The target is PTS fructose transporter subunit IIA from unclassified Elusimicrobiota, possibly a single domain of it.

Target sequence: MKILDFLAESCVLTELEGKTKKAVVTELVEVLAKKKSQLKNVDKVVEAIMKRESTGSTGIGQGVAIPHAKSEDVTRIVASLGISKAGIDFDSLDGEPVYIIFLMVAPPESISEHLQAIAKISRLLKDKFFRQSLRDAQTPSDIIKIIKEEDEL

Starting binder: MKKKKKEKMEKLKKEIEKLEKFAENIEKEKKQLEEKFEEKLKGIKDEEERERQIERYKFKMRILKFIYNHIQIELKELREELEKLKKKLEKQ

A model of the two together, with the target as the first chain:
């Protein structure tokens, strides 16, 4: 599977406006909902993600969070990606702000694919230079190119 | 019908086996990372580089633990669903 199979350029935000965990989660879900074929009920999906977050932060460290949930509101895995220049308090495991938020929503029946997608993006985000490239990107198109090159490997 | 429930049970068993294998592979990766880190640390004499390598190791280990924990959560849910189906078939 490839990250760009579920992350469209229109769902990439190079500068998040939200200042809190819930605000950036909402912002990233709203981006997905701009196409009703992807996602229809913003409030239900945000609630599902925040419920998942309450059981353990997806701010895994080094400026990265991967908020995610299962929802009947999607028929396939969809994702959005946001960069926060200022950083967000995401209750990260290392106590640091988050700058890269990769949000993912999957149908409940897509368990194996959902876990593989989480693992794949988590592994890409291990690389410091990849993370810095995402943070330095000026346009959504630049981010798509960066992901494409790293995901090909 | 009994046939459809049996088919769903077999699908669940296959998913469980895939996730158990996935968890095993994550455990192997954790061991390999530990071994490589111990070996790499022996060759580093610069304190700033040593600290950099410790932070890289900690983050990589957190990623593997993050993936592992998600696999265990899903395994628990699948095993509970499989158990519910077994009980329904025993009632019939």
């Amino acid at each position: 599977m490839k990250i760009l199979d579920f992350l469209a350029e229109s769902c990439v935000l190079t500068e998040l406006e939200g200042k809190t965990k819930k605000a950036v989660v909402t912002e990233l879900v709203e981006v997905l909902a701009k196409k009703k074929s992807q996602l229809k009920n913003v409030d239900k999906v945000v609630e599902a993600i925040m419920k998942r977050e309450s059981t353990g932060s997806t701010g895994i460290g080094q400026g990265v969070a991967i908020p995610h949930a299962k929802s009947e509101d999607v028929t396939r895995i969809v994702a959005s990606l946001g960069i926060s220049k200022a950083g967000i308090d995401f209750d990260s495991l290392d106590g640091e702000p988050v700058y890269i938020i990769f949000l993912m929503v999957a149908p409940p029946e897509s368990i194996s694919e959902h876990l593989q997608a989480i693992a794949k993006i988590s592994r890409l985000l291990k690389d410091k230079f990849f993370r810095q490239s995402l943070r330095d990107a000026q346009t959504p198109s630049d981010i798509i190119k960066i992901i494409k090159e790293e995901d090909e490997l | 019908m009994k046939k459809k429930k049996k088919e769903k049970m077999e699908k669940l068993k296959k998913e469980i086996e895939k996730l158990e294998k996935f968890a095993e592979n994550i455990e192997k990766e954790k061991k390999q990372l530990e071994e490589k880190f111990e070996e790499k640390l022996k060759g580093i004499k610069d304190e700033e580089e040593r600290e950099r390598q410790i932070e890289r190791y900690k983050f990589k280990m957190r990623i593997l633990k993050f993936i592992y924990n998600h696999i265990q959560i899903e395994l628990k849910e699948l095993r509970e669903e499989l158990e519910k189906l077994k009980k329904k078939l025993e009632k019939q």

All structures and binding effects described here are computed predictions, not measurements.

## Design 1

In the starting binder, the first template, Phe59 on helix 2 packs against target Ile60, Gly61, Gln62 and Lys126, and Ile67 against target Ala119 and Ser122. What do Phe59Tyr and Ile67Val do?

Prediction: The pair ranks lower. Tyr59 hydrogen-bonds to the backbone of target Leu125 but leaves target Ile60, and the shorter Val67 no longer reaches target Ser122. The lost packing may outweigh the new bond.

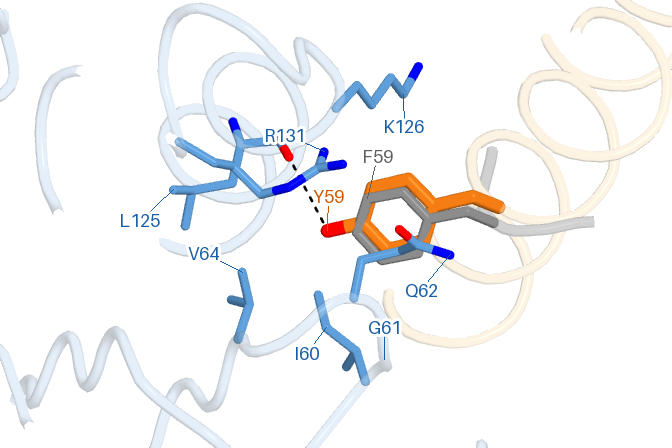
Phe59Tyr near target Ile60, Gln62 and Leu125, with the old side chain gray, the new one orange and target residues blue. These views use one predicted model apiece and draw its polar contacts as dashes; the text goes by what most predictions agree on, which may be fewer bonds.

## Design 2

Binder Lys60 lies against target Lys126, while Ile73 has no steady target contact. How do Lys60Asp and Ile73Met fare?

Prediction: Predicted affinity rises, and this becomes the template. Asp60 still packs on target Lys126, Met73 makes no steady contact, and binder Arg62 gains packing on target Ile60. Removing a positive charge beside a lysine plausibly helps, though neither substitution is tested alone.

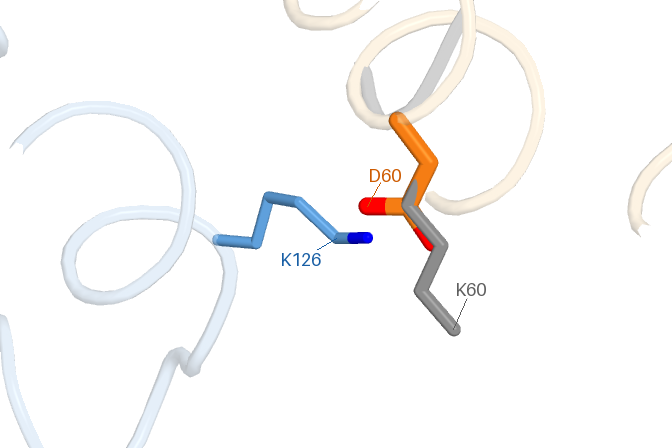
Lys60Asp beside target Lys126.

## Design 3

On helix 1, Glu15 hydrogen-bonds to the backbone of target Ser112 and Glu29 forms a salt bridge with target Arg123. Binder Arg62 hydrogen-bonds to the backbone of target Ile60 and packs on that residue and target Leu93. What follows from Glu15Tyr, Glu29Asp and Arg62Trp?

Prediction: The calculation strongly disfavors them and finds no reliable binding mode. Disturbing several polar anchors at once may be too much, but no single cause can be identified.

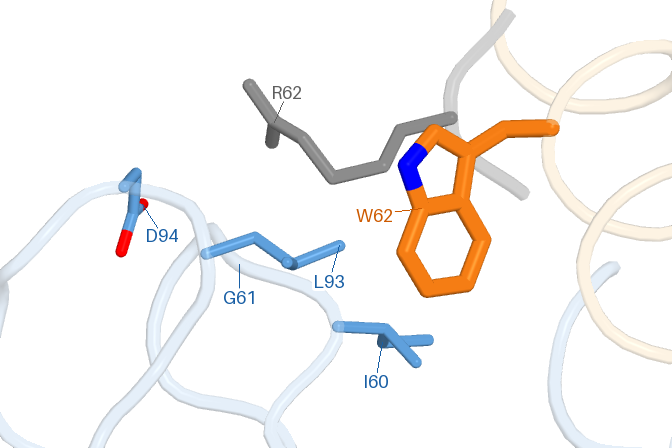
Arg62Trp near target Ile60 and Leu93.

## Design 4

Binder Glu29 pairs with target Arg123. What is the effect of Glu29Ile alone?

Prediction: Predicted affinity falls sharply. Ile29 makes no lasting target contact, and binder Phe22 loses target Gln116. A new salt bridge between binder Asp60 and target Lys126 does not compensate, suggesting that the charge pair at Arg123 is an important anchor.

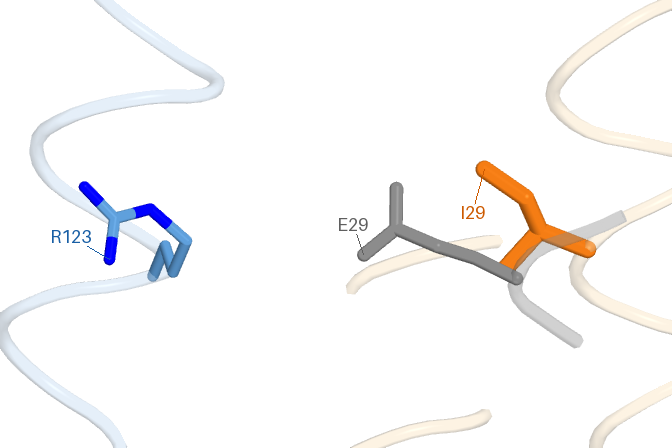
Glu29Ile beside target Arg123.

## Design 5

Binder Leu19 touches target Ser112 and Leu115, and Phe22 touches target Leu115 and Gln116. Binder Glu74 pairs with target Lys70 and packs on target Ile111 and Leu115. How does the template respond to Leu19Pro, Phe22Asn and Glu74Arg?

Prediction: The design ranks far lower, with no dependable placement on the target. Any of the three could contribute: proline disrupts helices, asparagine offers little nonpolar surface, and arginine would put a positive charge near target Lys70.

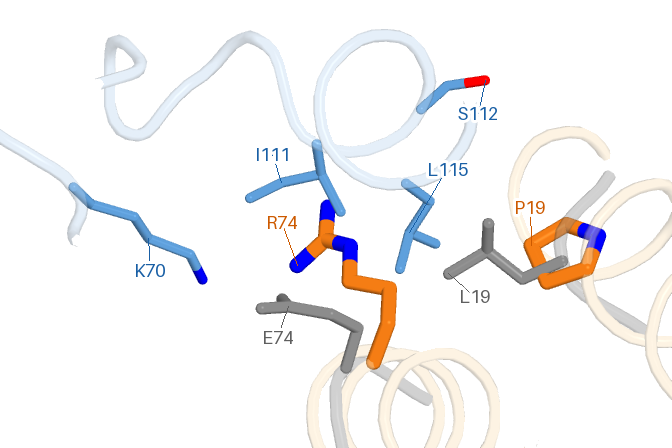
Glu74Arg and Leu19Pro near target Lys70, Ile111 and Leu115.

## Design 6

Binder Ile26 only grazes target Arg123, while Phe59 and Arg62 both contact the target's Ile60 loop. What happens with Ile26Gln, Phe59Gln and Arg62Met?

Prediction: They are predicted to impair binding. Gln26 gains a hydrogen bond to target Arg123, but Gln59 retains only target Gln62, and Met62 only target Leu93. Methionine cannot supply arginine's hydrogen bond, and the looser hold on the loop probably costs more than Gln26 adds.

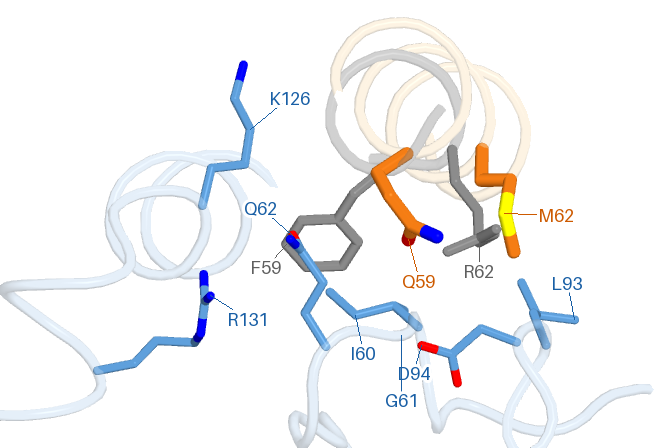
Phe59Gln and Arg62Met near target Ile60, Gln62 and Leu93.

## Design 7

Binder Ile63 rests on target Ser122 and Lys126, and Phe66 on target Thr58, Ile60 and Ile118. How do Ile63Leu and Phe66Tyr compare with the template?

Prediction: They underperform by a wide margin in silico. Leu63 keeps the same partners, but Tyr66 loses target Ile118, and binder Arg62 stops packing on target Ile60 and Leu93. The added hydroxyl may fit poorly in this largely nonpolar site, although the altered branching at 63 could also matter.

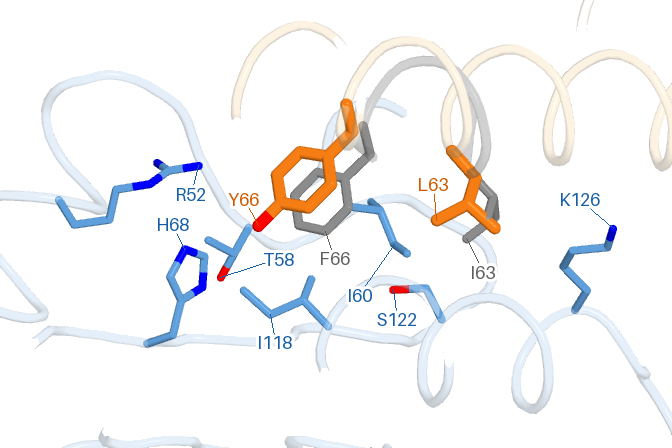
Phe66Tyr and Ile63Leu near target Thr58, Ile60, Ile118 and Ser122.

## Design 8

Binder Phe59 and Phe66 both contact target Ile60, and Phe66 also reaches target Thr58 and Ile118. What comes of Phe59Ile with Phe66Ala?

Prediction: This pair is disfavored by the calculation. Ile59 touches only target Gln62, and Ala66 has no steady partner. Helix 1 gains contacts with target Ser112, but these apparently cannot replace the packing of the two rings.

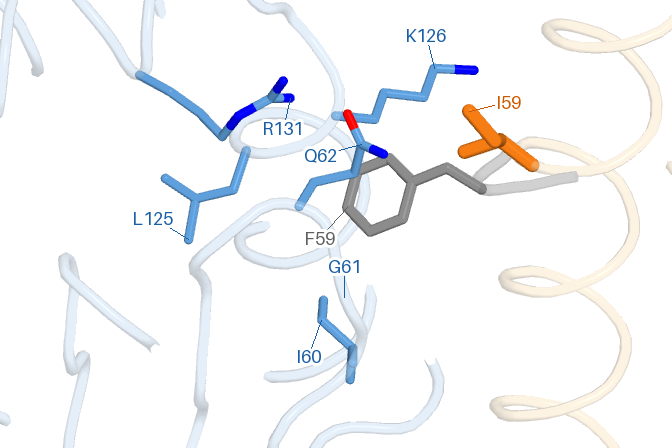
Phe59Ile near target Ile60, Gly61 and Gln62.

## Design 9

Binder Asp60 packs on target Lys126, and Leu78 on target Ile111. Where do Asp60Tyr and Leu78Tyr rank?

Prediction: They rank about level with the template, which is retained. Both tyrosines keep the old partners, and Tyr78 hydrogen-bonds to the backbone of target Pro108. Losses elsewhere, including binder Phe66 against target Ile118, may offset that gain. Position 60 does not seem to require a negative charge.

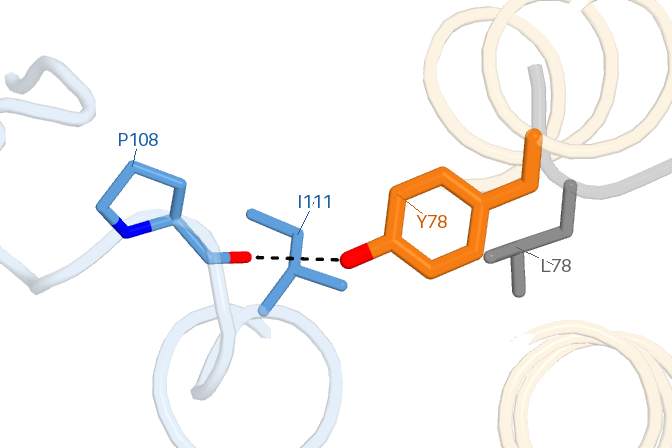
Leu78Tyr near target Pro108 and Ile111.

## Design 10

In the template, binder Ile67 touches target Ala119 and Leu78 touches target Ile111. What do Ile67Lys and Leu78Arg do?

Prediction: Predicted affinity falls. Lys67 shifts to target Leu115 and Ile118, while Arg78 leaves target Ile111 and approaches target Lys70. A charge against nonpolar residues and repulsion between like charges are both plausible costs.

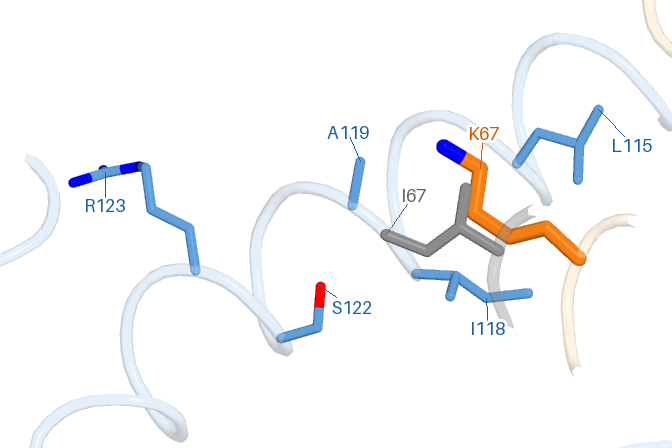
Ile67Lys near target Leu115, Ile118 and Ala119.

## Design 11

Binder Phe59 lies against target Ile60, Gly61, Gln62 and Lys126. How does Phe59Met fare alone?

Prediction: It outperforms the template in silico and replaces it. Met59 keeps all those partners, and binder Phe66 gains target His68 and Ser122, though a few contacts elsewhere lapse. A flexible, unbranched, nonpolar chain may follow the loop better than a ring does. The tyrosine, glutamine and isoleucine designs all lost this position's contact with target Ile60, though each carried other substitutions.

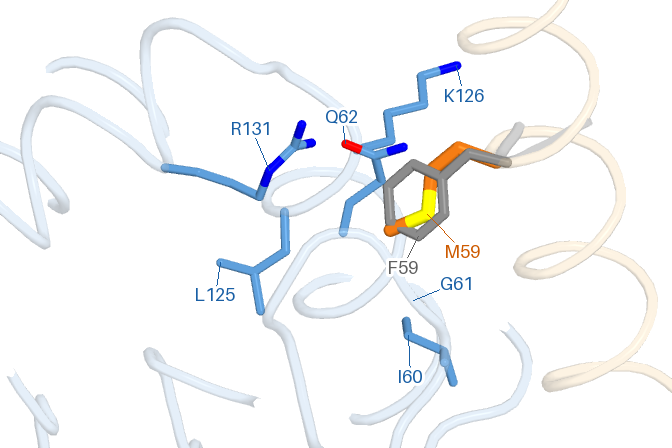
Phe59Met near target Ile60, Gly61, Gln62 and Lys126.

## Design 12

Binder Leu19 now packs on target Ile111. Arg62 bonds to the backbone of target Ile60 and touches target Leu93, and Glu77 pairs with target Lys70. What results from Leu19Gln, Arg62Trp and Glu77Ser?

Prediction: The design ranks far lower, and no trustworthy complex emerges. Nonpolar packing, a hydrogen bond and a salt bridge are all put at risk. Trp62 also appears in Design 3, which makes it suspect without isolating its effect.

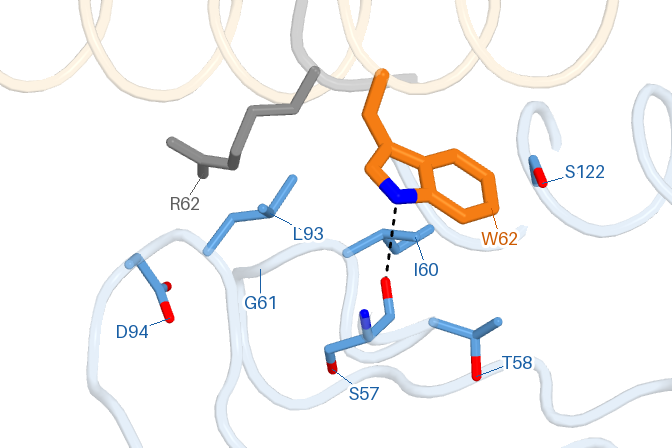
Arg62Trp near target Thr58, Ile60 and Leu93.

## Design 13

Binder Ile63 contacts target Ser122 and Lys126, and Phe66 nestles among target Thr58, Ile60, Ile66, His68, Ile118 and Ser122. What is the effect of Ile63Ala and Phe66Leu?

Prediction: They are predicted to impair binding severely. Ala63 merely brushes target Ile60 and Ser122, and Leu66 keeps only target Thr58 and Ile60. Shrinking side chains on neighboring helical turns probably leaves the center of the interface underpacked.

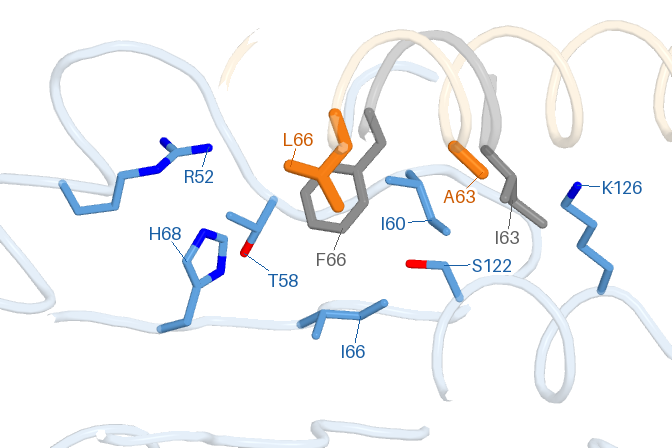
Phe66Leu and Ile63Ala near target Thr58, Ile60, His68 and Ser122.

## Design 14

Binder Glu77 forms a salt bridge with target Lys70. What does Glu77Asp do?

Prediction: Predicted affinity is essentially unchanged, and the template stays. Asp77 maintains the salt bridge, so the exact reach of this acidic side chain seems to matter little.

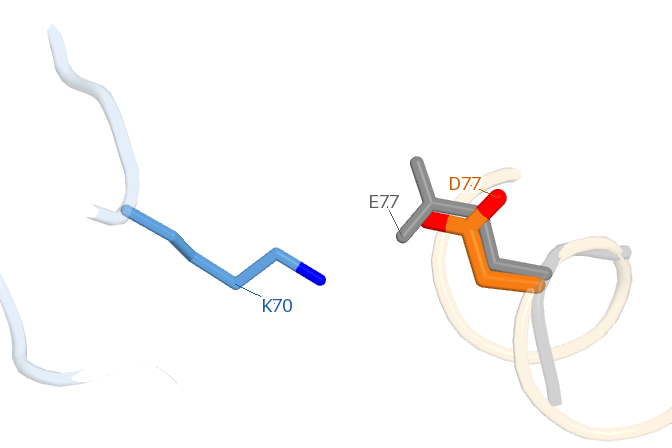
Glu77Asp beside target Lys70.

## Design 15

Binder Glu74 also pairs with target Lys70, while packing on it and on target Ile111. How does Glu74Ala compare?

Prediction: It underperforms in silico. Ala74 still touches target Ile111 but loses Lys70, and helix 1 rearranges its contacts. The lost salt bridge is the likely cost, suggesting that binder Glu77 alone is no substitute for both acids.

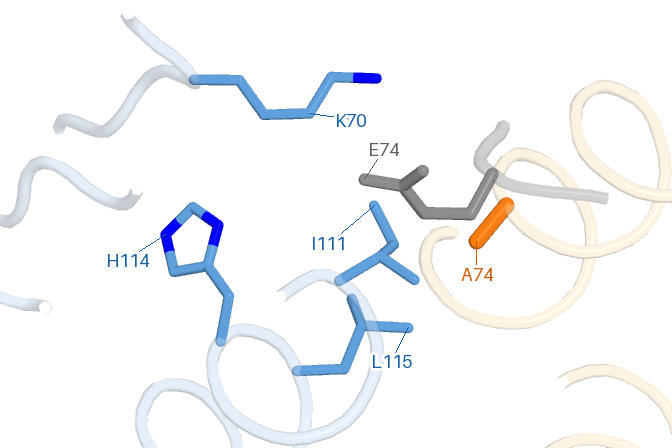
Glu74Ala near target Lys70 and Ile111.

## Design 16

Binder Glu15 hydrogen-bonds to target Ser112, Phe66 fills the site around target Ile60 and Ile118, and Glu77 pairs with target Lys70. What happens with Glu15Tyr, Phe66Leu and Glu77Asp?

Prediction: The combination is strongly disfavored by the calculation, which cannot place the binder with confidence. Asp77 is tolerated alone, so suspicion falls on Tyr15 and Leu66, each already seen in a design that ranks far lower.

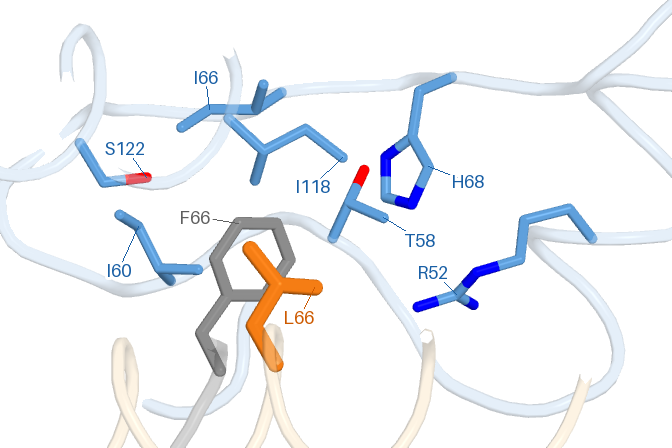
Phe66Leu near target Ile60, His68 and Ile118.

## Design 17

Binder Glu15 hydrogen-bonds to target Ser112, Glu55 just skims target Gln62, and His70 packs on target Leu115 and Ile118. What follows from Glu15Leu, Glu55Lys and His70Thr?

Prediction: The three are predicted to improve binding, giving a new template. Leu15 packs on target Ile111, while binder Lys18 takes over hydrogen bonding to target Ser112. Lys55 remains marginal, Thr70 keeps target Leu115, and binder Met59 loses target Ile60. Nonpolar cover for Ile111 may help, but the gain cannot be assigned to one substitution.

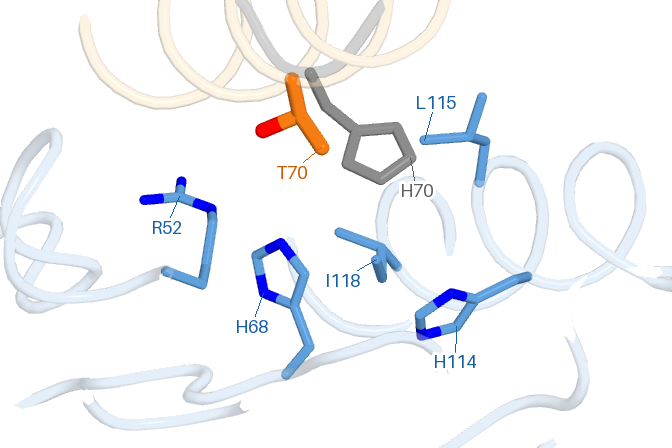
His70Thr near target His68, Leu115 and Ile118.

## What the target wants

Design 17 is the best overall, ranking far above the start with a confidently predicted interface. It carries Glu15Leu, Glu55Lys, Phe59Met, Lys60Asp, His70Thr and Ile73Met. In this complex, Met73 reaches target Arg52.

Final binder: MKKKKKEKMEKLKKLIEKLEKFAENIEKEKKQLEEKFEEKLKGIKDEEERERQIKRYKMDMRILKFIYNTIQMELKELREELEKLKKKLEKQ

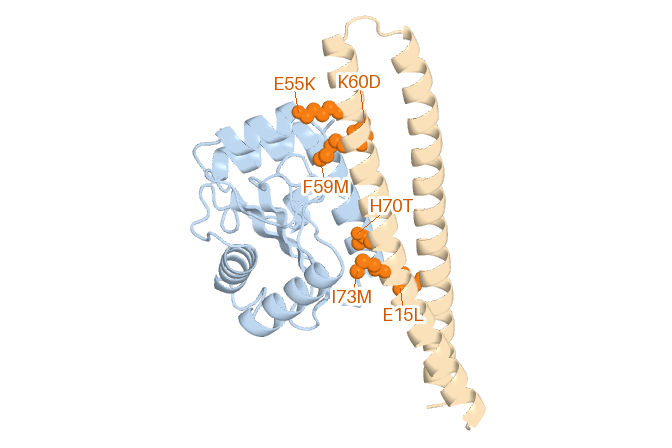
The final complex, with the target pale blue, the binder pale orange and side chains that differ from the start as orange spheres.

The predictions favor a nonpolar center on binder helix 2. Phe66 sits among target Thr58, Ile60, Ile66, His68 and Ile118, with Ile63 and Ile67 against the target helix bearing Ser122. Every design replacing these residues ranks lower, though always with multiple substitutions. Along the target's Ile60 loop, methionine is favored at binder position 59, and Arg62 supplies a hydrogen bond to the target backbone. On helix 1, Leu15, Leu19 and Phe22 cover the patch around target Ile111 and Leu115.

Around this center, the calculation favors acids facing the target's positive charges: Glu29 for target Arg123, and Glu74 plus either acid at 77 for target Lys70. Binder positions 60 and 78 appear more permissive, accepting tyrosines together.

The predictions argue against removing the salt bridges at binder positions 29 and 74. Less directly, they discourage shrinking the central side chains or making them polar, placing tyrosine at 15 or tryptophan at 62, and bringing positive charge near target Lys70.